# Antibody loops against a strand-and-loop surface of YabP

The antibody Fv covers two stretches of sporulation protein YabP from a Clostridiales bacterium. Each is a strand running into a loop, and together they present hydrophobic side chains, backbone hydrogen-bonding groups and a few charges. All structures and binding effects here come from modelling, and none is an experimental measurement.

Target: MQEMNVKHTVLIEQRKNITVSGVESVVAFSEVKITLALIGGEKMYVAGSGLKITAFSKSSGAFTAEGSVTGVSYGGKSFAARLFK

Starting Fv: VH: DVQLQESGPSLVKPSQTLSLTCSVTGDTKSMGGASWIRKFPGNRLEYMGYVLLKDLIHYNPSLKSRISITRDTSKNQYYLDLNSVTTEDTATYYCANILGKYWGQGTLVTVSA VL: DIVLTQSPATLSVTPGNSVSLSCRASQSVEGLLHWYQQKSHESPRLLIKYASRSVSGIPSRFRGRGRGTRFRLSINSVETEDFGMYFCQQIYTNNGTFGGGTKLEIK

Structure prediction before any mutation:
Amino acid sequence: MQEMNVKHTVLIEQRKNITVSGVESVVAFSEVKITLALIGGEKMYVAGSGLKITAFSKSSGAFTAEGSVTGVSYGGKSFAARLFK
Amino acid sequence: DVQLQESGPSLVKPSQTLSLTCSVTGDTKSMGGASWIRKFPGNRLEYMGYVLLKDLIHYNPSLKSRISITRDTSKNQYYLDLNSVTTEDTATYYCANILGKYWGQGTLVTVSA
Amino acid sequence: DIVLTQSPATLSVTPGNSVSLSCRASQSVEGLLHWYQQKSHESPRLLIKYASRSVSGIPSRFRGRGRGTRFRLSINSVETEDFGMYFCQQIYTNNGTFGGGTKLEIK
């Protein structure tokens, strides 16, 4: 597997656009929350309002959405377990 | 406003493929994608899946090996294919927008020999 | 898999009285739950989005509340046009699970 140098980046422009790289899949979405699975299995959450996914490419791992972005957080692969170890 | 209408056969034989079309008119730009939902006899609803973008398709795991949901943006149409049907697939089939605000009228599909 | 349990299965009410319908999730869905009405021979109608948010065109007598695993839909002063089936749906996962429904009928 040649993913040791896969870059995960997040760009939020004016709290209205979010661009994410290193995305494996979109696990769930709504106007208030988008859940992404990242390459490597970790989950990422986008919180907001009026969220709309504008692009996703499974081959490149590129993801974009627009709307009012209020937060980004991470979890899924035992995030709480990492905090306690 | 958006108007949706399901079309396709009302009778399908077991082991065949059920194929339905959802045609969208009105403010088609606000549609963004489509969901398929079915209602069984006895008023049980099942979310079958959705298509949002070319690479953003989700299928209910209970149907994953049998279901295909596609779209043709130029025709403002969405399609449902369900393979290898049985009498347990008899239901009223709906298309809807992703939020669930706009629904088609529904089409009853009976699976019978 | 998230299971939504709606209760009661049937609720009989005299028009003018108020009712409350229950939806319980097997695990937290946060506020990501919708309520629908479906009358005989009609398509489902979205009543409440995201547990408590109003939907344009829906009478204010319909109110939703709850978060996590316990949700309620209230109908203040039930009207005759309100009789029919009511469903909750979780949108916390892409599976979009529906509850089994509550039938609201005239007493």

H: and L: mark the heavy and light chains, and unprefixed residues belong to YabP. Numbering is sequential along each chain. The covered stretches are Val26 to Lys33 and Ile53 to Lys58. Each mutant is compared with the parent sequence, the best design up to that point.

## 1. H:A34W, H:L99Q and L:V29I

Together these replacements are predicted to be neutral, and the parent stays. In CDR-H3, H:Gln99 rests against Glu31, which the leucine only grazes. The other two positions make no steady target contact with either residue. The H:Lys29 backbone gains a hydrogen bond to Lys52, while H:Tyr50 loses Phe29 and H:Leu52 loses Ile53, so gains and losses may cancel.

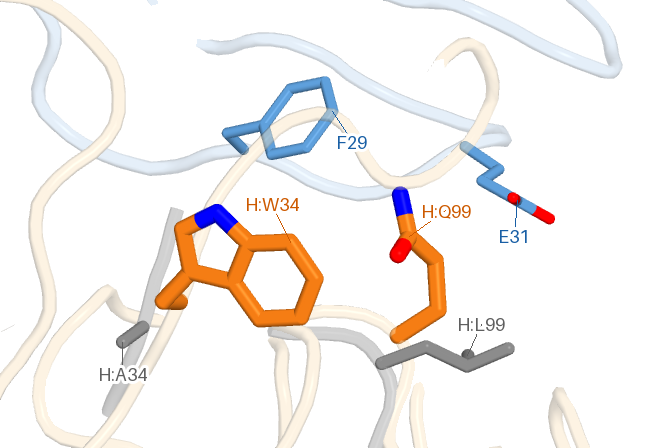
H:L99Q and H:A34W with Phe29 and Glu31, showing old side chains in gray, new ones in orange and target residues in blue. These views use one predicted model apiece and draw its polar contacts as dashes; only those that persist from model to model count as bonds in the text.

## 2. H:Y50D, H:L52I and L:Y50N

This mutant is predicted to bind far more weakly and is set aside. In the parent, H:Tyr50 and H:Leu52 of CDR-H2 both lie against Phe29, and the leucine also reaches Ile53. L:Tyr50 of CDR-L2 covers Ser30 and Val32 and hydrogen-bonds to the Glu31 backbone. The mutant cannot be placed reliably on YabP, plausibly because small polar groups replace two broad rings.

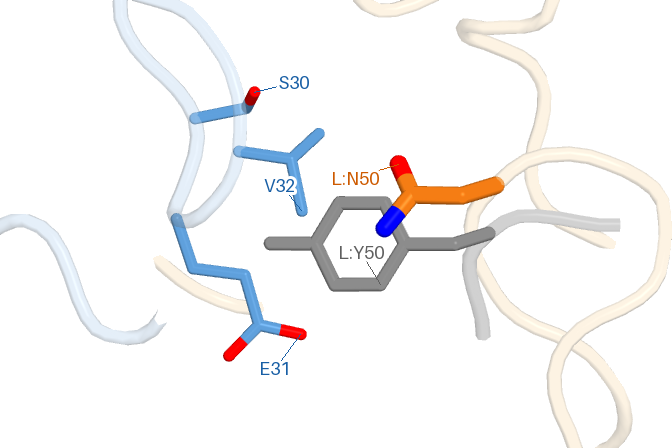
L:Y50N with Ser30, Glu31 and Val32.

## 3. H:Y50F and L:L32F

The modelled interaction gets weaker, so neither replacement is kept. H:Tyr50, beside Phe29, loses only its hydroxyl, while L:Leu32, lying against Lys33 in CDR-L1, becomes a larger, rigid ring. With no dependable model of the complex, I cannot tell which change matters.

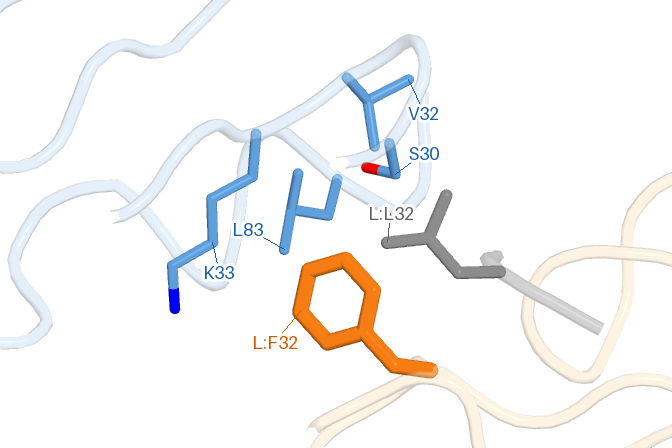
L:L32F with Ser30, Val32, Lys33 and Leu83.

## 4. L:Y50F and L:N94L

The mutant is much inferior by the score and is dropped. L:Tyr50 and L:Asn94 of CDR-L3 normally hydrogen-bond to the target backbone, at Glu31 and Val27 respectively. Phenylalanine and leucine side chains cannot form such bonds, which may explain why no convincing binding mode emerges.

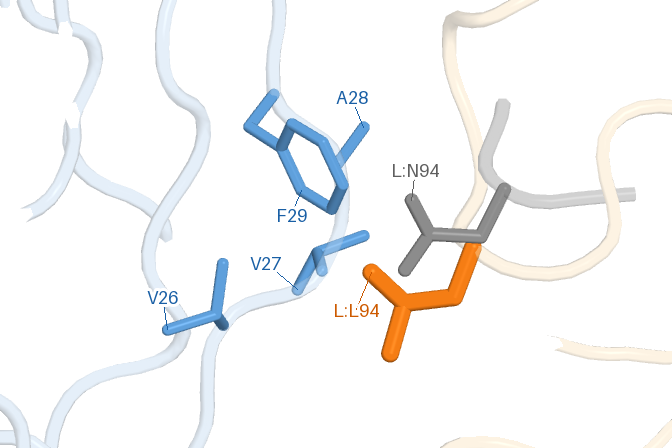
L:N94L with Val26, Val27, Ala28 and Phe29.

## 5. H:D55P

This single replacement is predicted to be strongly deleterious, and the parent stands. H:Asp55 in CDR-H2 leans on Phe56 and hydrogen-bonds to the Lys58 backbone. Proline removes the carboxylate and restricts the loop's conformation, and either effect could account for the uncertain placement of the mutant.

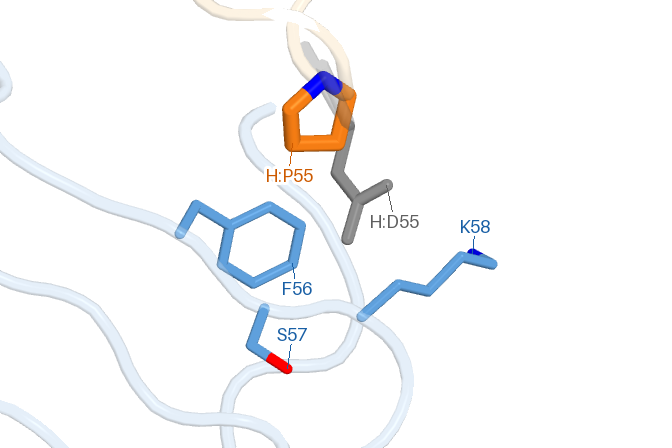
H:D55P with Phe56, Ser57 and Lys58.

## 6. H:I98V

The modelled interaction gets stronger, and this mutant becomes the parent sequence. Valine, one carbon smaller than isoleucine, keeps the CDR-H3 contact with Phe29. The gains appear at Glu31, which now packs against H:Leu99, forms a salt bridge with L:Lys49 and hydrogen-bonds to L:Tyr50. The smaller side chain probably lets its neighbours settle closer to this target loop.

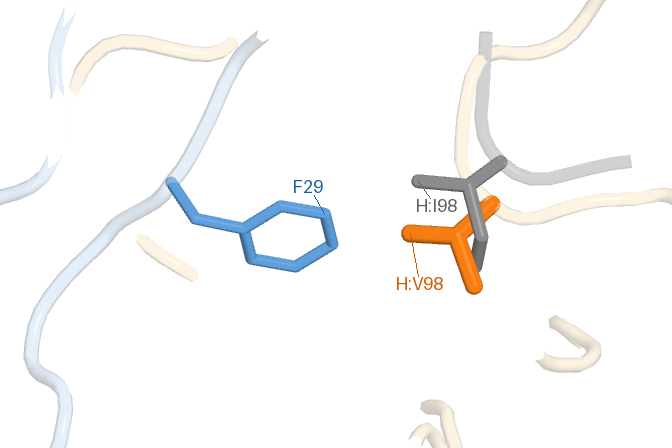
H:I98V with Phe29.

## 7. H:Y50W and H:L56F

Predicted to bind more weakly, this pair is not retained. H:Trp50 still meets Phe29. In CDR-H2, H:Leu56 spans Val26, Ile53 and Phe56, but the phenylalanine replacing it misses Ile53. L:Asn94 also stops packing against Val27. The larger rings seem to fit this hydrophobic patch less well.

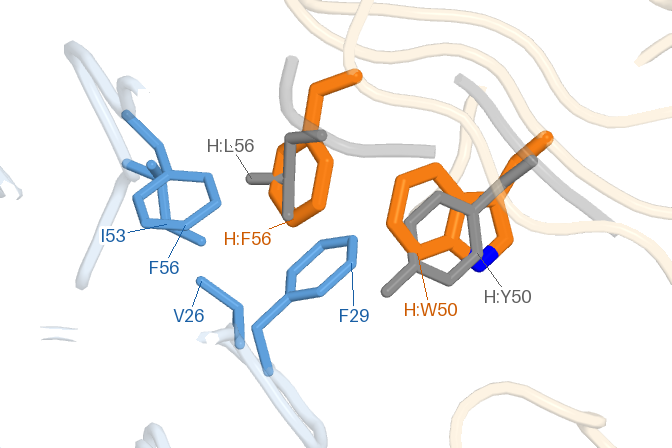
H:L56F and H:Y50W with Val26, Phe29, Ile53 and Phe56.

## 8. H:L52P

By the score this mutant is far inferior, and it goes no further. The parent's leucine sits against Phe29, whereas the proline mutant has no well-defined position on the target. Proline likely shortens the hydrophobic reach and may also distort CDR-H2.

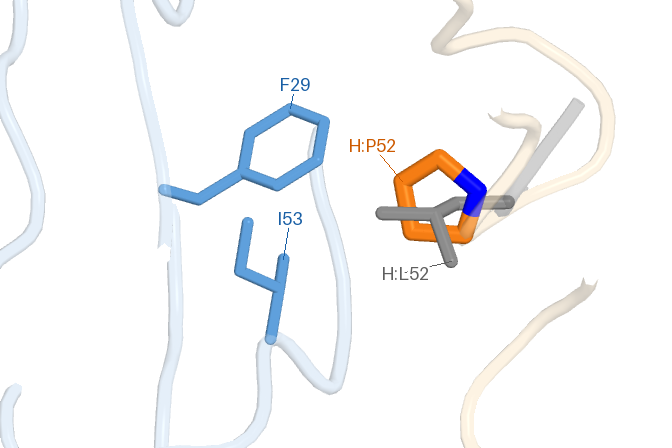
H:L52P with Phe29 and Ile53.

## 9. H:L52I, H:L53V and H:D55V

The modelled interaction gets much weaker, leaving the parent unchanged. The original CDR-H2 residues contact Phe29, Ala55 and the Phe56 to Lys58 segment, respectively. All three replacements branch at the beta carbon, which may strain the loop, and valine lacks the aspartate's hydrogen-bonding group. The predicted complex is too uncertain to separate these effects.

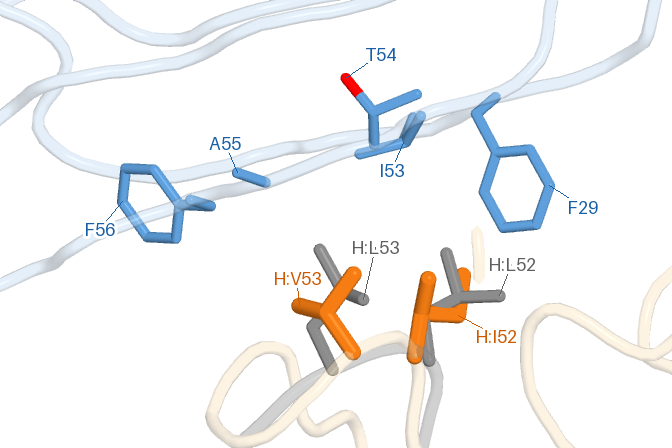
H:L53V and H:L52I with Phe29, Ile53, Thr54, Ala55 and Phe56.

## 10. H:L52N, L:L32Y and L:I91Y

This combination is predicted to be severely deleterious and is discarded. Asparagine puts a polar amide where H:Leu52 meets Phe29. Bulky tyrosines replace L:Leu32, against Lys33, and L:Ile91 of CDR-L3, which just brushes Ser30. No reliable arrangement is found, and both lost hydrophobic contact and crowding are possible causes.

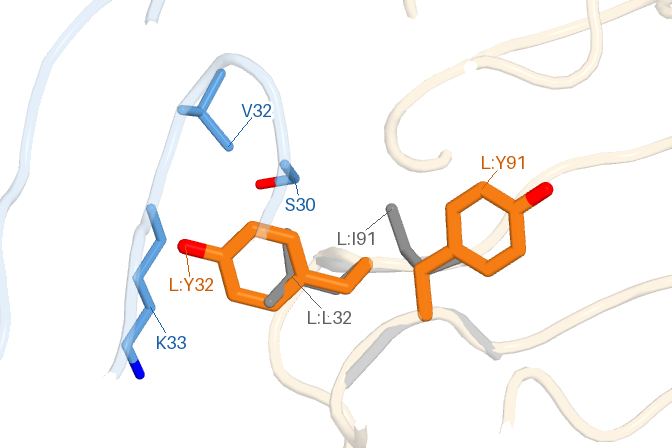
L:I91Y and L:L32Y with Ser30, Val32 and Lys33, with the mutant overlaid on the parent's pose.

## 11. H:G100Q and L:G96A

The mutant is predicted to bind more tightly, and both replacements enter the parent sequence. Neither position, in CDR-H3 and CDR-L3 respectively, touches YabP steadily before or after, and H:Leu56 even loses its contact with Phe56. The contacts do not explain the gain, although replacing glycines may steady the loops.

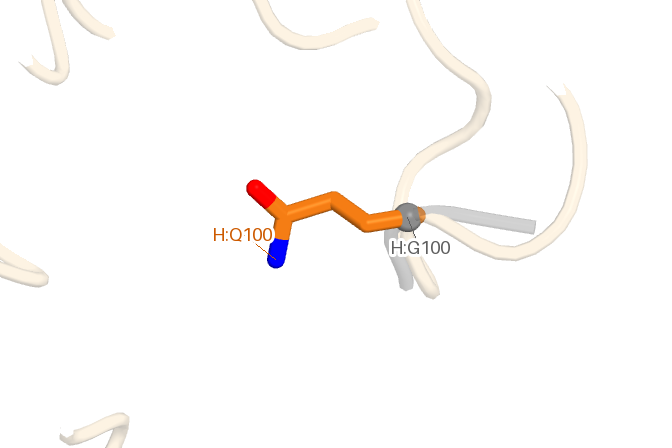
H:G100Q, with no target residue near enough to be drawn.

## 12. H:T28S, H:S30K and H:K101Y

Superior by the score, this mutant becomes the new parent. The two CDR-H1 positions remain without steady target contact. In CDR-H3, H:Lys101 has none either, but H:Tyr101 packs against Glu31 and hydrogen-bonds to it. Glu31 gives up its salt bridge to L:Lys49 and a hydrogen bond to L:Tyr50, while H:Leu99 gains Phe29 and H:Leu56 recovers Phe56. A ring with a hydroxyl suits glutamate's aliphatic stem and charged tip, but the tyrosine's share of the gain is not isolated.

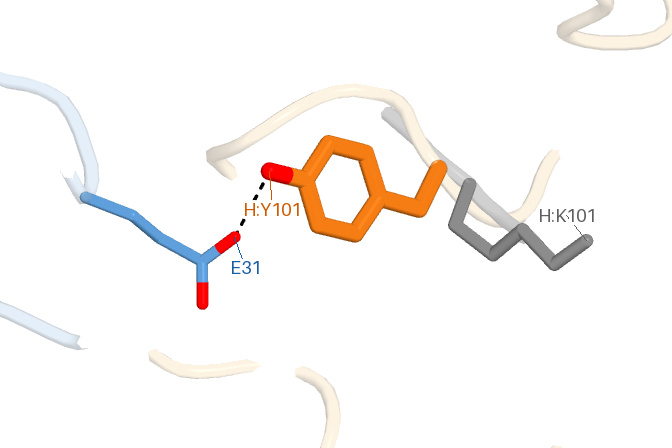
H:K101Y with Glu31.

## 13. H:L56F, L:L32V and L:Y92K

These replacements are predicted to weaken binding greatly and are not carried forward. Phenylalanine again replaces the leucine spanning Val26, Ile53 and Phe56, and valine shortens the side chain against Lys33. L:Tyr92 in CDR-L3 only skims Ala28 and Lys33, but a lysine there could repel the latter. The model cannot position this mutant with confidence, so these explanations remain tentative.

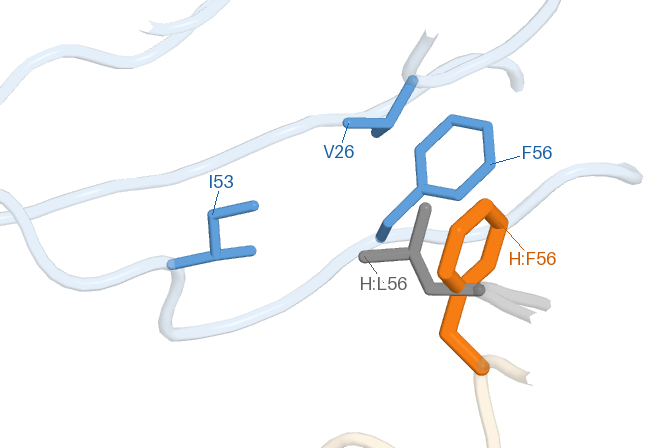
H:L56F with Val26, Ile53 and Phe56.

## 14. H:L52F, H:D55E and L:E30K

The mutant is far inferior by the score, and the parent is retained. H:Phe52 keeps Phe29 but loses Ile53. H:Glu55 preserves the hydrogen bond to the Lys58 backbone, but not the aspartate's packing on Phe56 and Lys58, and H:Leu53 shifts from Ala55 to Ile53 and Thr54. In CDR-L1, the salt bridge from L:Glu30 to Lys33 gives way to two like charges that hardly meet. Charge reversal and poorer CDR-H2 packing may both contribute.

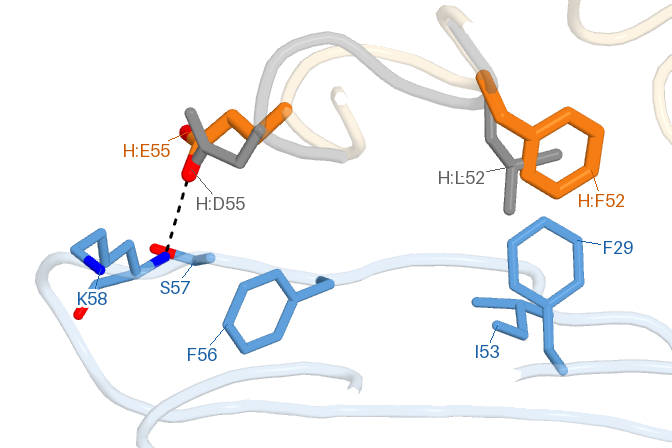
H:D55E and H:L52F with Phe29, Ile53, Phe56, Ser57 and Lys58.

## 15. L:T93M

The replacement is predicted to be neutral and is not adopted. Threonine and methionine alike make only glancing contact with Val27 and Ala28, suggesting that this CDR-L3 side chain contributes little.

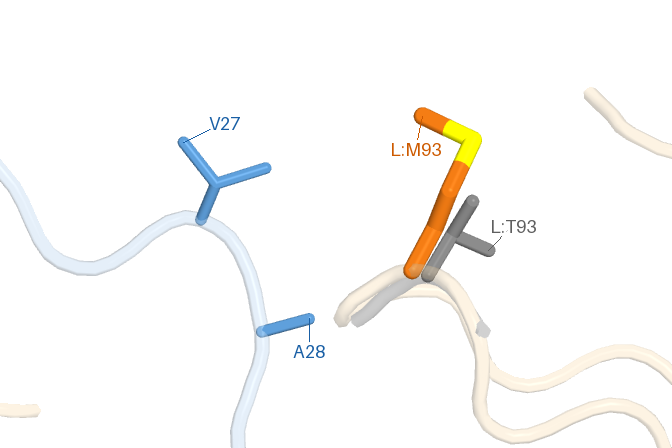
L:T93M with Val27 and Ala28.

## What the predictions favor on YabP

The best design is mutant 12, which carries H:T28S, H:S30K, H:I98V, H:G100Q, H:K101Y and L:G96A. It is far superior to the starting Fv by the score, and its interface is modelled with confidence.

Final Fv: VH: DVQLQESGPSLVKPSQTLSLTCSVTGDSKKMGGASWIRKFPGNRLEYMGYVLLKDLIHYNPSLKSRISITRDTSKNQYYLDLNSVTTEDTATYYCANVLQYYWGQGTLVTVSA VL: DIVLTQSPATLSVTPGNSVSLSCRASQSVEGLLHWYQQKSHESPRLLIKYASRSVSGIPSRFRGRGRGTRFRLSINSVETEDFGMYFCQQIYTNNATFGGGTKLEIK

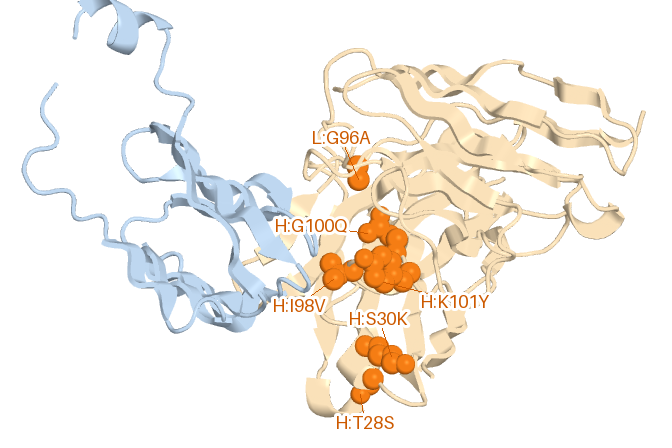
The final complex, with YabP in pale blue, the Fv in pale orange and side chains that differ from the start as orange spheres.

The predictions favor closely fitted hydrophobic side chains around Phe29: H:Tyr50, H:Leu52, H:Leu99 and H:Val98, where valine is the only replacement to bring a gain when tested alone. H:Leu52, H:Leu53 and H:Leu56 extend this nonpolar cover over Val26, Ile53, Ala55 and Phe56.

Around that patch, the favored design supplies hydrogen-bonding partners for the target backbone: H:Asp55 at Lys58, L:Tyr50 at Glu31, and L:Asn94 at Val26 and Val27. Glu31 also takes a polar aromatic partner, H:Tyr101, while Lys33 pairs with acidic L:Glu30 and rests against L:Leu32.

The clearest thing to avoid is proline at H:52 or H:55. The models also disfavor bulkier rings in place of the interface leucines, removal of the side chains that bond to the backbone, and positive charge near Lys33, though that evidence comes only from combined replacements.